Engineer: An arginine stands out at this site, touched by the binder's first helix, third helix and tail. It belongs to our target, a ribosomal protein S18 acetylase RimI-like enzyme from Paenibacillus.

The target sequence is: MLLNIKQYIRKPETMELISYAVFPDDRSIEQAIQQYEANDAWQLYGFEDGELLVGLIGFEKMDDTLLIRHISVIPENRGLGYGRGMILEVLAQEKPARVVAETDEETVDFYRSIGFEVHSLGELFPGVERFRCVYKAEEEEE

The starting minibinder, of 63 residues, is: MDEFVSFLRVVIQFIERMLGYDPGASEETERVLAEARRAVARGDAERARPVLPRARALVYSLF

Analyst: That arginine is R84, on a target helix that also presents L88, L91 and A92. Every structure and binding change here is a computed prediction, not a measurement. Each mutant is built on and compared with the baseline, the best design so far.

Engineer: Binder V59, in helix 3, rests against target R84 and L88, and its backbone hydrogen-bonds to R84. What does V59Q do?

Analyst: Predicted affinity is far lower, so the baseline stands. The model finds no reliable placement for the mutant. A longer, polar side chain probably suits the greasy surface of L88 poorly.

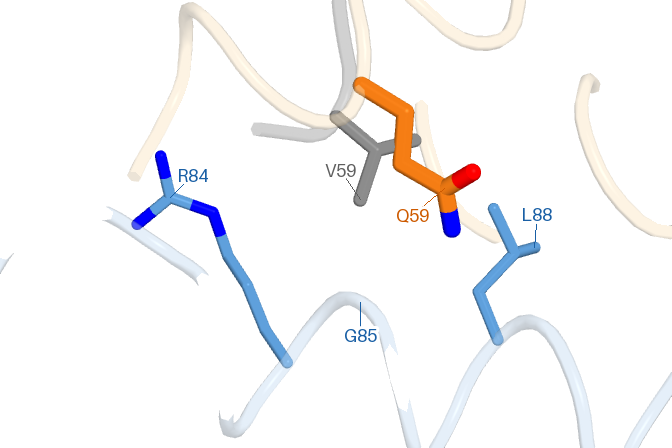
V59Q is overlaid on the earlier pose, with the old side chain gray, the new one orange, and target R84, G85 and L88 blue. Throughout, dashed lines are the polar contacts of just the one model drawn; the text goes by what most predictions agree on, which may be fewer bonds.

Engineer: At the binder's tail, F63 leans on target R84. How does F63P fare?

Analyst: It is a far better predicted binder and becomes the baseline. Proline only grazes R84, and binder Y60 loses its backbone hydrogen bond to that arginine. These contacts don't explain the gain, though proline may stiffen the tail.

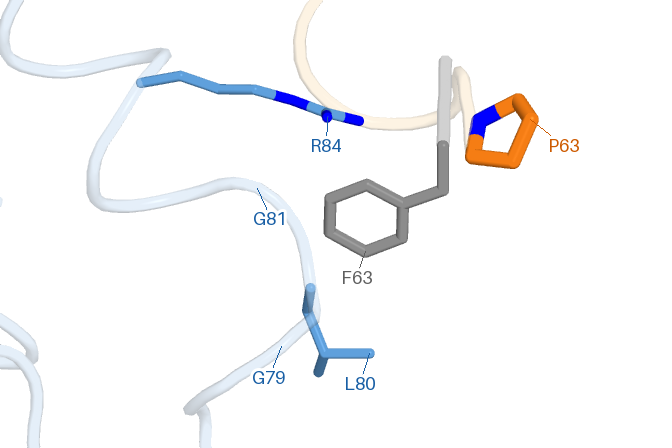
F63P is shown near target G79, L80, G81 and R84.

Engineer: Binder R17, in helix 1, touches target G115 and Y135 and hydrogen-bonds to the K136 backbone. What about R17D?

Analyst: By the model, it is much less likely to bind, so arginine stays. Aspartate meets target I114 and bonds to the G115 backbone, leaving Y135 and K136. Binder S6, V10 and Q13 also lose contacts. A short acid may lack the reach, and the nearby glutamate-rich target tail may repel it.

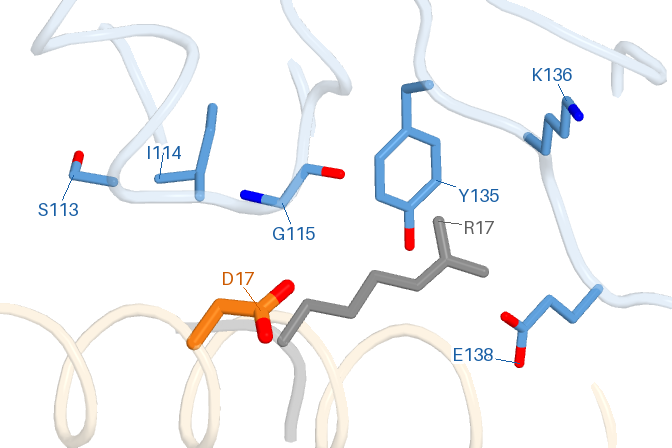
R17D appears with target I114, G115, Y135 and K136.

Engineer: Suppose R17Y comes with R9F, which replaces a helix 1 arginine that just brushes target E141.

Analyst: The pair is a far poorer predicted binder and is dropped. Binder F9 has no stable contact, while Y17 lies on target I114 and G115, away from Y135. Binder F7, M18 and Y21 gain contacts, but S6 and Q13 lose hydrogen bonds to the target's tail. Removing positive charge near that acidic stretch may hurt, though neither substitution is isolated.

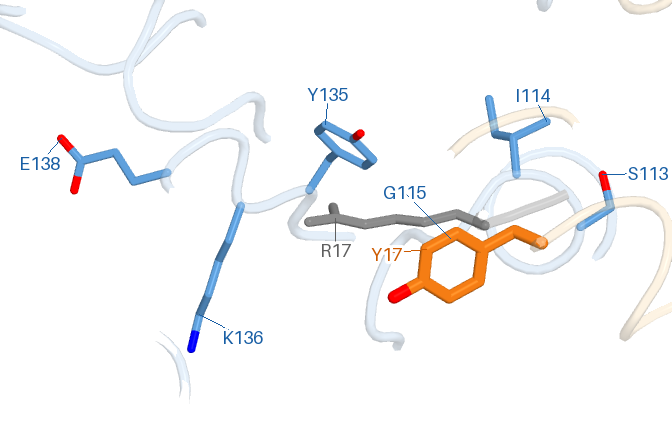
R17Y is drawn beside target I114, G115, Y135 and K136.

Engineer: In the binder's tail, L62 hydrogen-bonds to target R84 through its backbone. What happens with L62M?

Analyst: Predicted affinity is higher, and methionine joins the baseline. The same backbone bond remains, so the contacts leave the improvement unexplained.

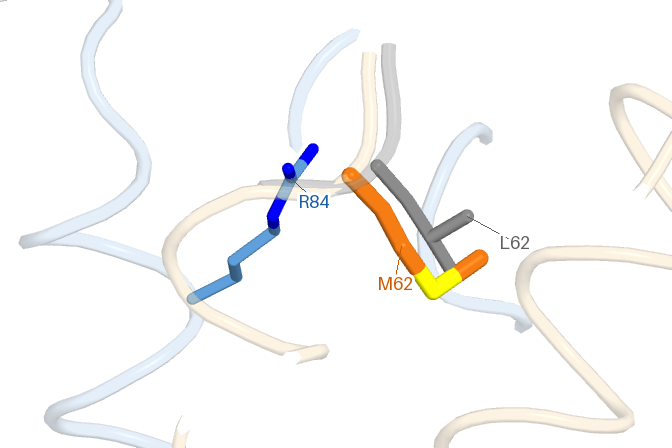
L62M is shown with target R84.

Engineer: Binder F14, in helix 1, nestles among target R84, I87, L88, L91, I114 and Y135. Binder Y60, in helix 3, covers target F47, G81, Y82 and G85. What do F14M and Y60K do together?

Analyst: They make binding far less likely, by the model, and neither is kept. No dependable pose emerges. Both substitutions remove an aromatic ring from a packed surface, a plausible cost that can't be assigned to either alone.

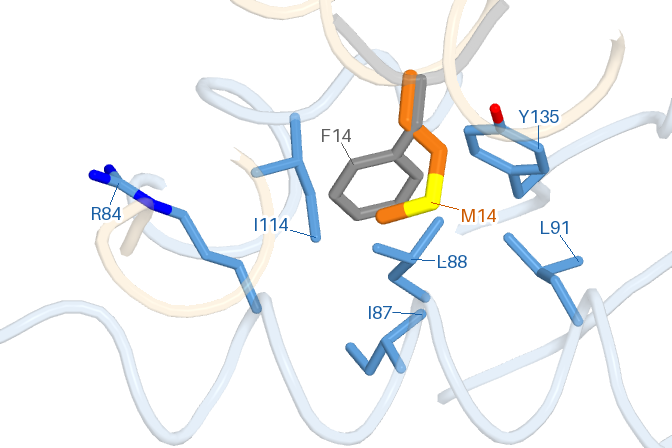
F14M is overlaid on the earlier pose among target R84, I87, L88, L91, I114 and Y135.

Engineer: Take F7N with R17K. In helix 1, F7 touches target A92, while R17 contacts target G115, Y135 and the K136 backbone.

Analyst: This mutant is a better predicted binder, and both substitutions enter the baseline. Binder N7 hydrogen-bonds to target K95, and K17 stays against G115 and Y135 without the K136 bond. Binder R56 also packs against its salt-bridge partner, target E89. The new polar contact may help while lysine preserves reach and charge, but the credit can't be divided.

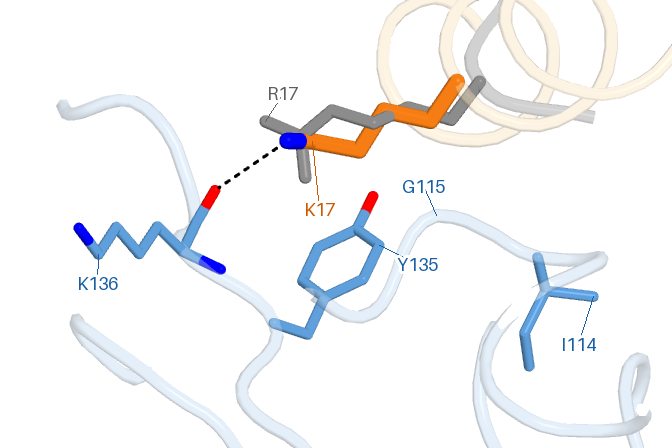
R17K appears beside target I114, G115, Y135 and K136.

Engineer: Back at binder V59, against target R84 and L88, what does V59E give?

Analyst: Much lower predicted affinity, so valine remains. The model cannot settle on a pose. Glutamate could in principle pair with arginine, but this result and V59Q both suggest a need for compact, nonpolar packing.

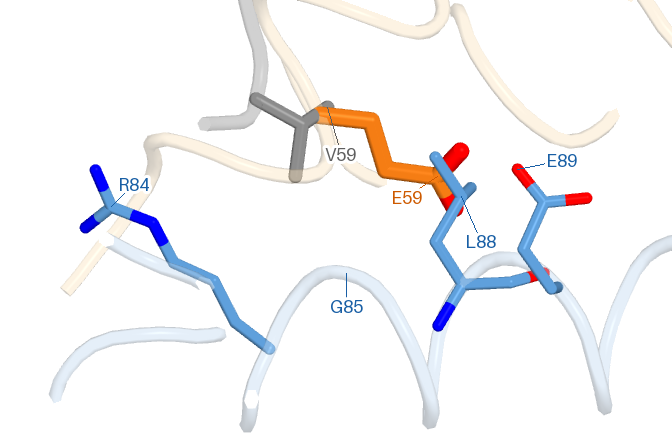
V59E is overlaid on the earlier pose by target R84, G85, L88 and E89.

Engineer: Binder Y21, late in helix 1, lies against target R112 and S113. And Y21L?

Analyst: The model rates it less likely to bind, and tyrosine stays. Leucine keeps S113 but loses R112, probably because it lacks the ring's length and flat face.

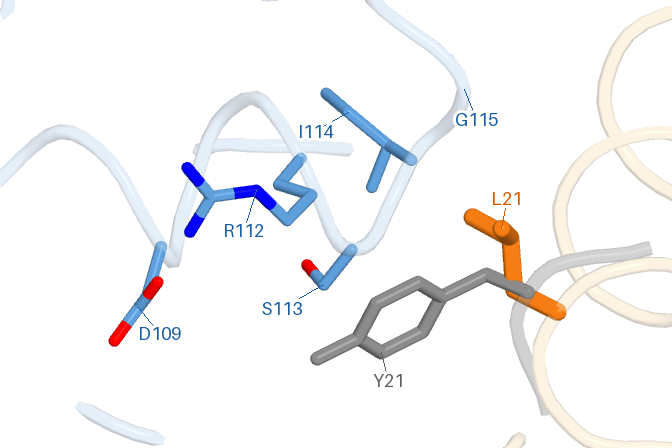
Y21L is shown near target D109, R112 and S113.

Engineer: Binder F14 sits amid target R84, L88, L91, I114 and Y135. What about F14E alone?

Analyst: It is a far poorer predicted binder, leaving the baseline unchanged. There is no trustworthy pose. The substitution presumably sacrifices the ring's packing and puts a charge in a mostly hydrophobic pocket, where shedding water is costly.

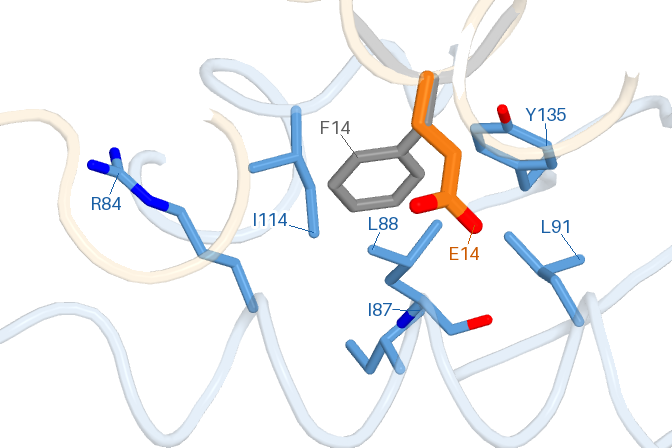
F14E is overlaid on the earlier pose amid target R84, L88, L91, I114 and Y135.

Engineer: Binder N7 hydrogen-bonds to target K95. How does N7M compare?

Analyst: Predicted affinity is lower, so asparagine is retained. Methionine only skims target A92 and K95, and binder R56 loses its packing against target E89. A polar partner for K95 seems preferable to a greasy side chain here.

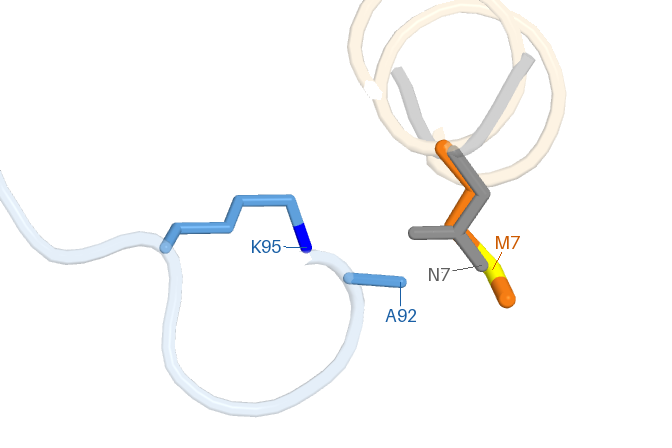
N7M is drawn with target A92 and K95.

Engineer: Binder V10, in helix 1, touches target L91 and A92, one turn from F14 in its pocket. What if V10L accompanies F14V?

Analyst: Binding is much less likely, by the model, and both are discarded. Binder L10 adds target L88 to its contacts, but V14 hardly reaches L88 and Y135. Binder Q13 gains a hydrogen bond to target E138, while those to target K95, K136 and E139 disappear. A larger neighbor apparently cannot replace the ring, although V10L's own effect is unknown.

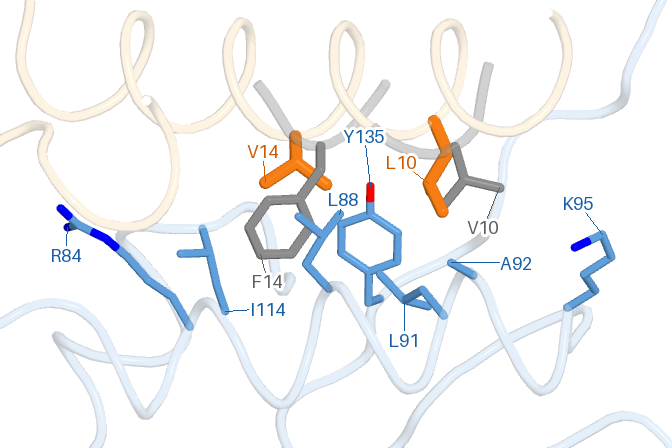
F14V and V10L appear with target L88, L91, A92 and Y135.

Engineer: Binder S6, early in helix 1, hydrogen-bonds to target E140. What comes of S6W with F14R at the pocket?

Analyst: A far poorer predicted binder, which isn't carried forward. Its placement is uncertain. Tryptophan removes serine's hydroxyl and arginine brings charge to the hydrophobic pocket, so either could contribute.

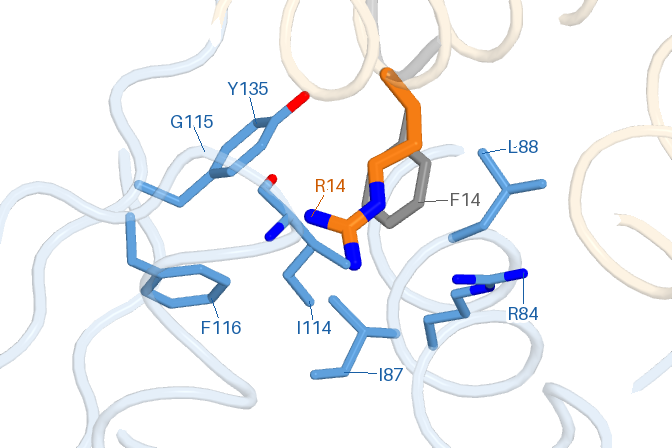
F14R is overlaid on the earlier pose near target R84, I87, L88, I114 and Y135.

Engineer: Consider M1K with Y60W. Binder M1, at the chain's start, grazes target E140, and Y60 now rests on target G81, Y82 and G85.

Analyst: Predicted affinity is lower for the pair, so the baseline holds. Binder K1 brushes target E142, and W60 adds target F47. Binder R9 trades its bond to the target E139 backbone for a salt bridge with E140. The contacts don't explain the decline or single out either substitution.

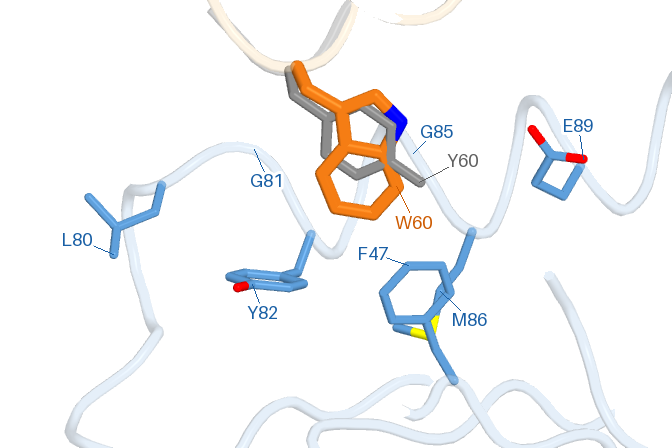
Y60W is shown against target F47, G81, Y82 and G85.

Engineer: Binder M62 bonds through its backbone to target R84. What does M62Q change?

Analyst: The mutant is less likely to bind, by the model, and methionine stays. Glutamine loses that bond and makes only glancing contact with target L80. Since leucine and methionine both keep the bond, a nonpolar side chain may help position the tail.

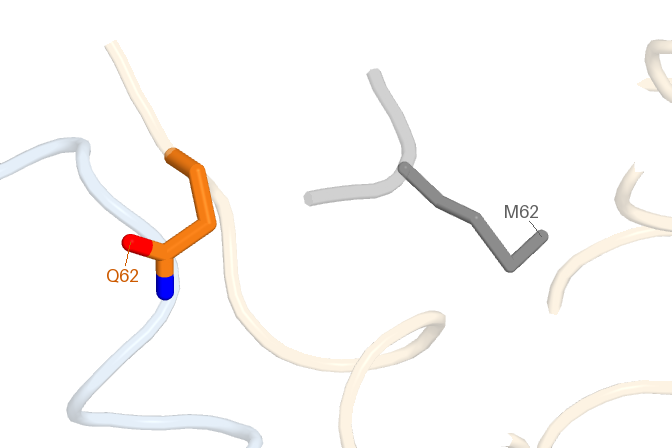
M62Q is shown with the old binder overlaid on the new pose and no target residue near enough to draw.

Engineer: Binder R9 bonds to the target E139 backbone and touches E140, while F14 fills the pocket by target L88. What about R9E with F14P?

Analyst: Predicted affinity is far lower, and neither is adopted. No convincing pose results. Proline probably disrupts helix 1 as well as removing the ring, and glutamate may repel the acidic target tail. Their effects can't be separated.

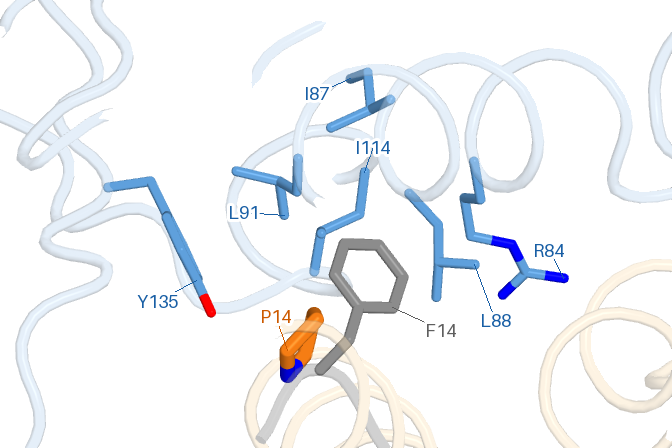
F14P appears among target R84, L88, L91, I114 and Y135.

Engineer: Binder M18, in helix 1, lies against target R84 and I114. How does M18E do?

Analyst: It is a much poorer predicted binder and is set aside. Glutamate forms a salt bridge with R84 but gives up I114, and binder K17 loses target G115. The charge pair apparently doesn't repay the lost nonpolar packing.

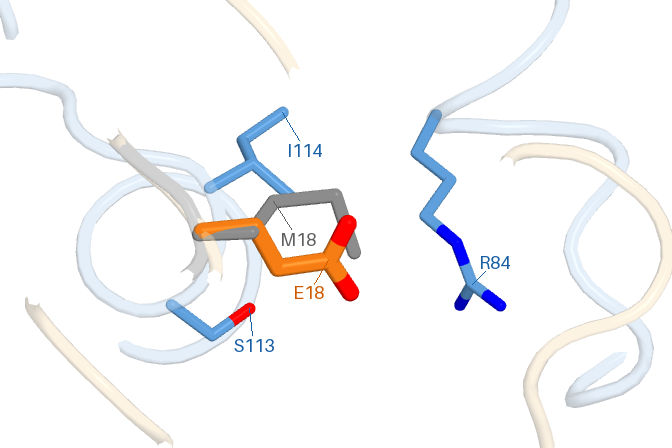
M18E is drawn beside target R84, S113 and I114.

Engineer: Which design comes out best overall?

Analyst: The one carrying F7N, R17K, L62M and F63P. It is a far better predicted binder than the start, with a confidently modelled interface.

Its sequence is: MDEFVSNLRVVIQFIEKMLGYDPGASEETERVLAEARRAVARGDAERARPVLPRARALVYSMP

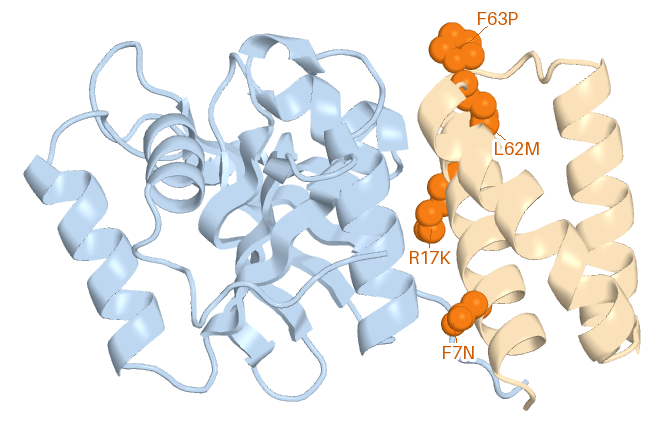
The whole final complex shows the target in pale blue and the binder in pale orange, with side chains that differ from the start as orange spheres.

Engineer: So what does this target want from a binder?

Analyst: The predictions favor a hydrophobic center, with binder F14 among target R84, L88, L91, I114 and Y135, supported by nonpolar V10, V11, M18 and a compact V59. Target R84 seems best met by packing and by backbone hydrogen bonds from binder positions 59 and 62. Methionine at 62 and proline at 63 are favored, for reasons the contacts leave open.

Around that center, the preferred design sets binder Y21 against target R112 and binder Y60 against target Y82. Binder N7 offers a polar partner to target K95, and a long, positive side chain at binder 17 reaches target Y135. Binder S6, R9 and Q13 hydrogen-bond along the target's tail, while binder R56 pairs with target E89.

The predictions argue against shrinking or charging binder position 14, polar side chains at 59 or 62, and acids at 17 or 18, even where a salt bridge with target R84 is within reach.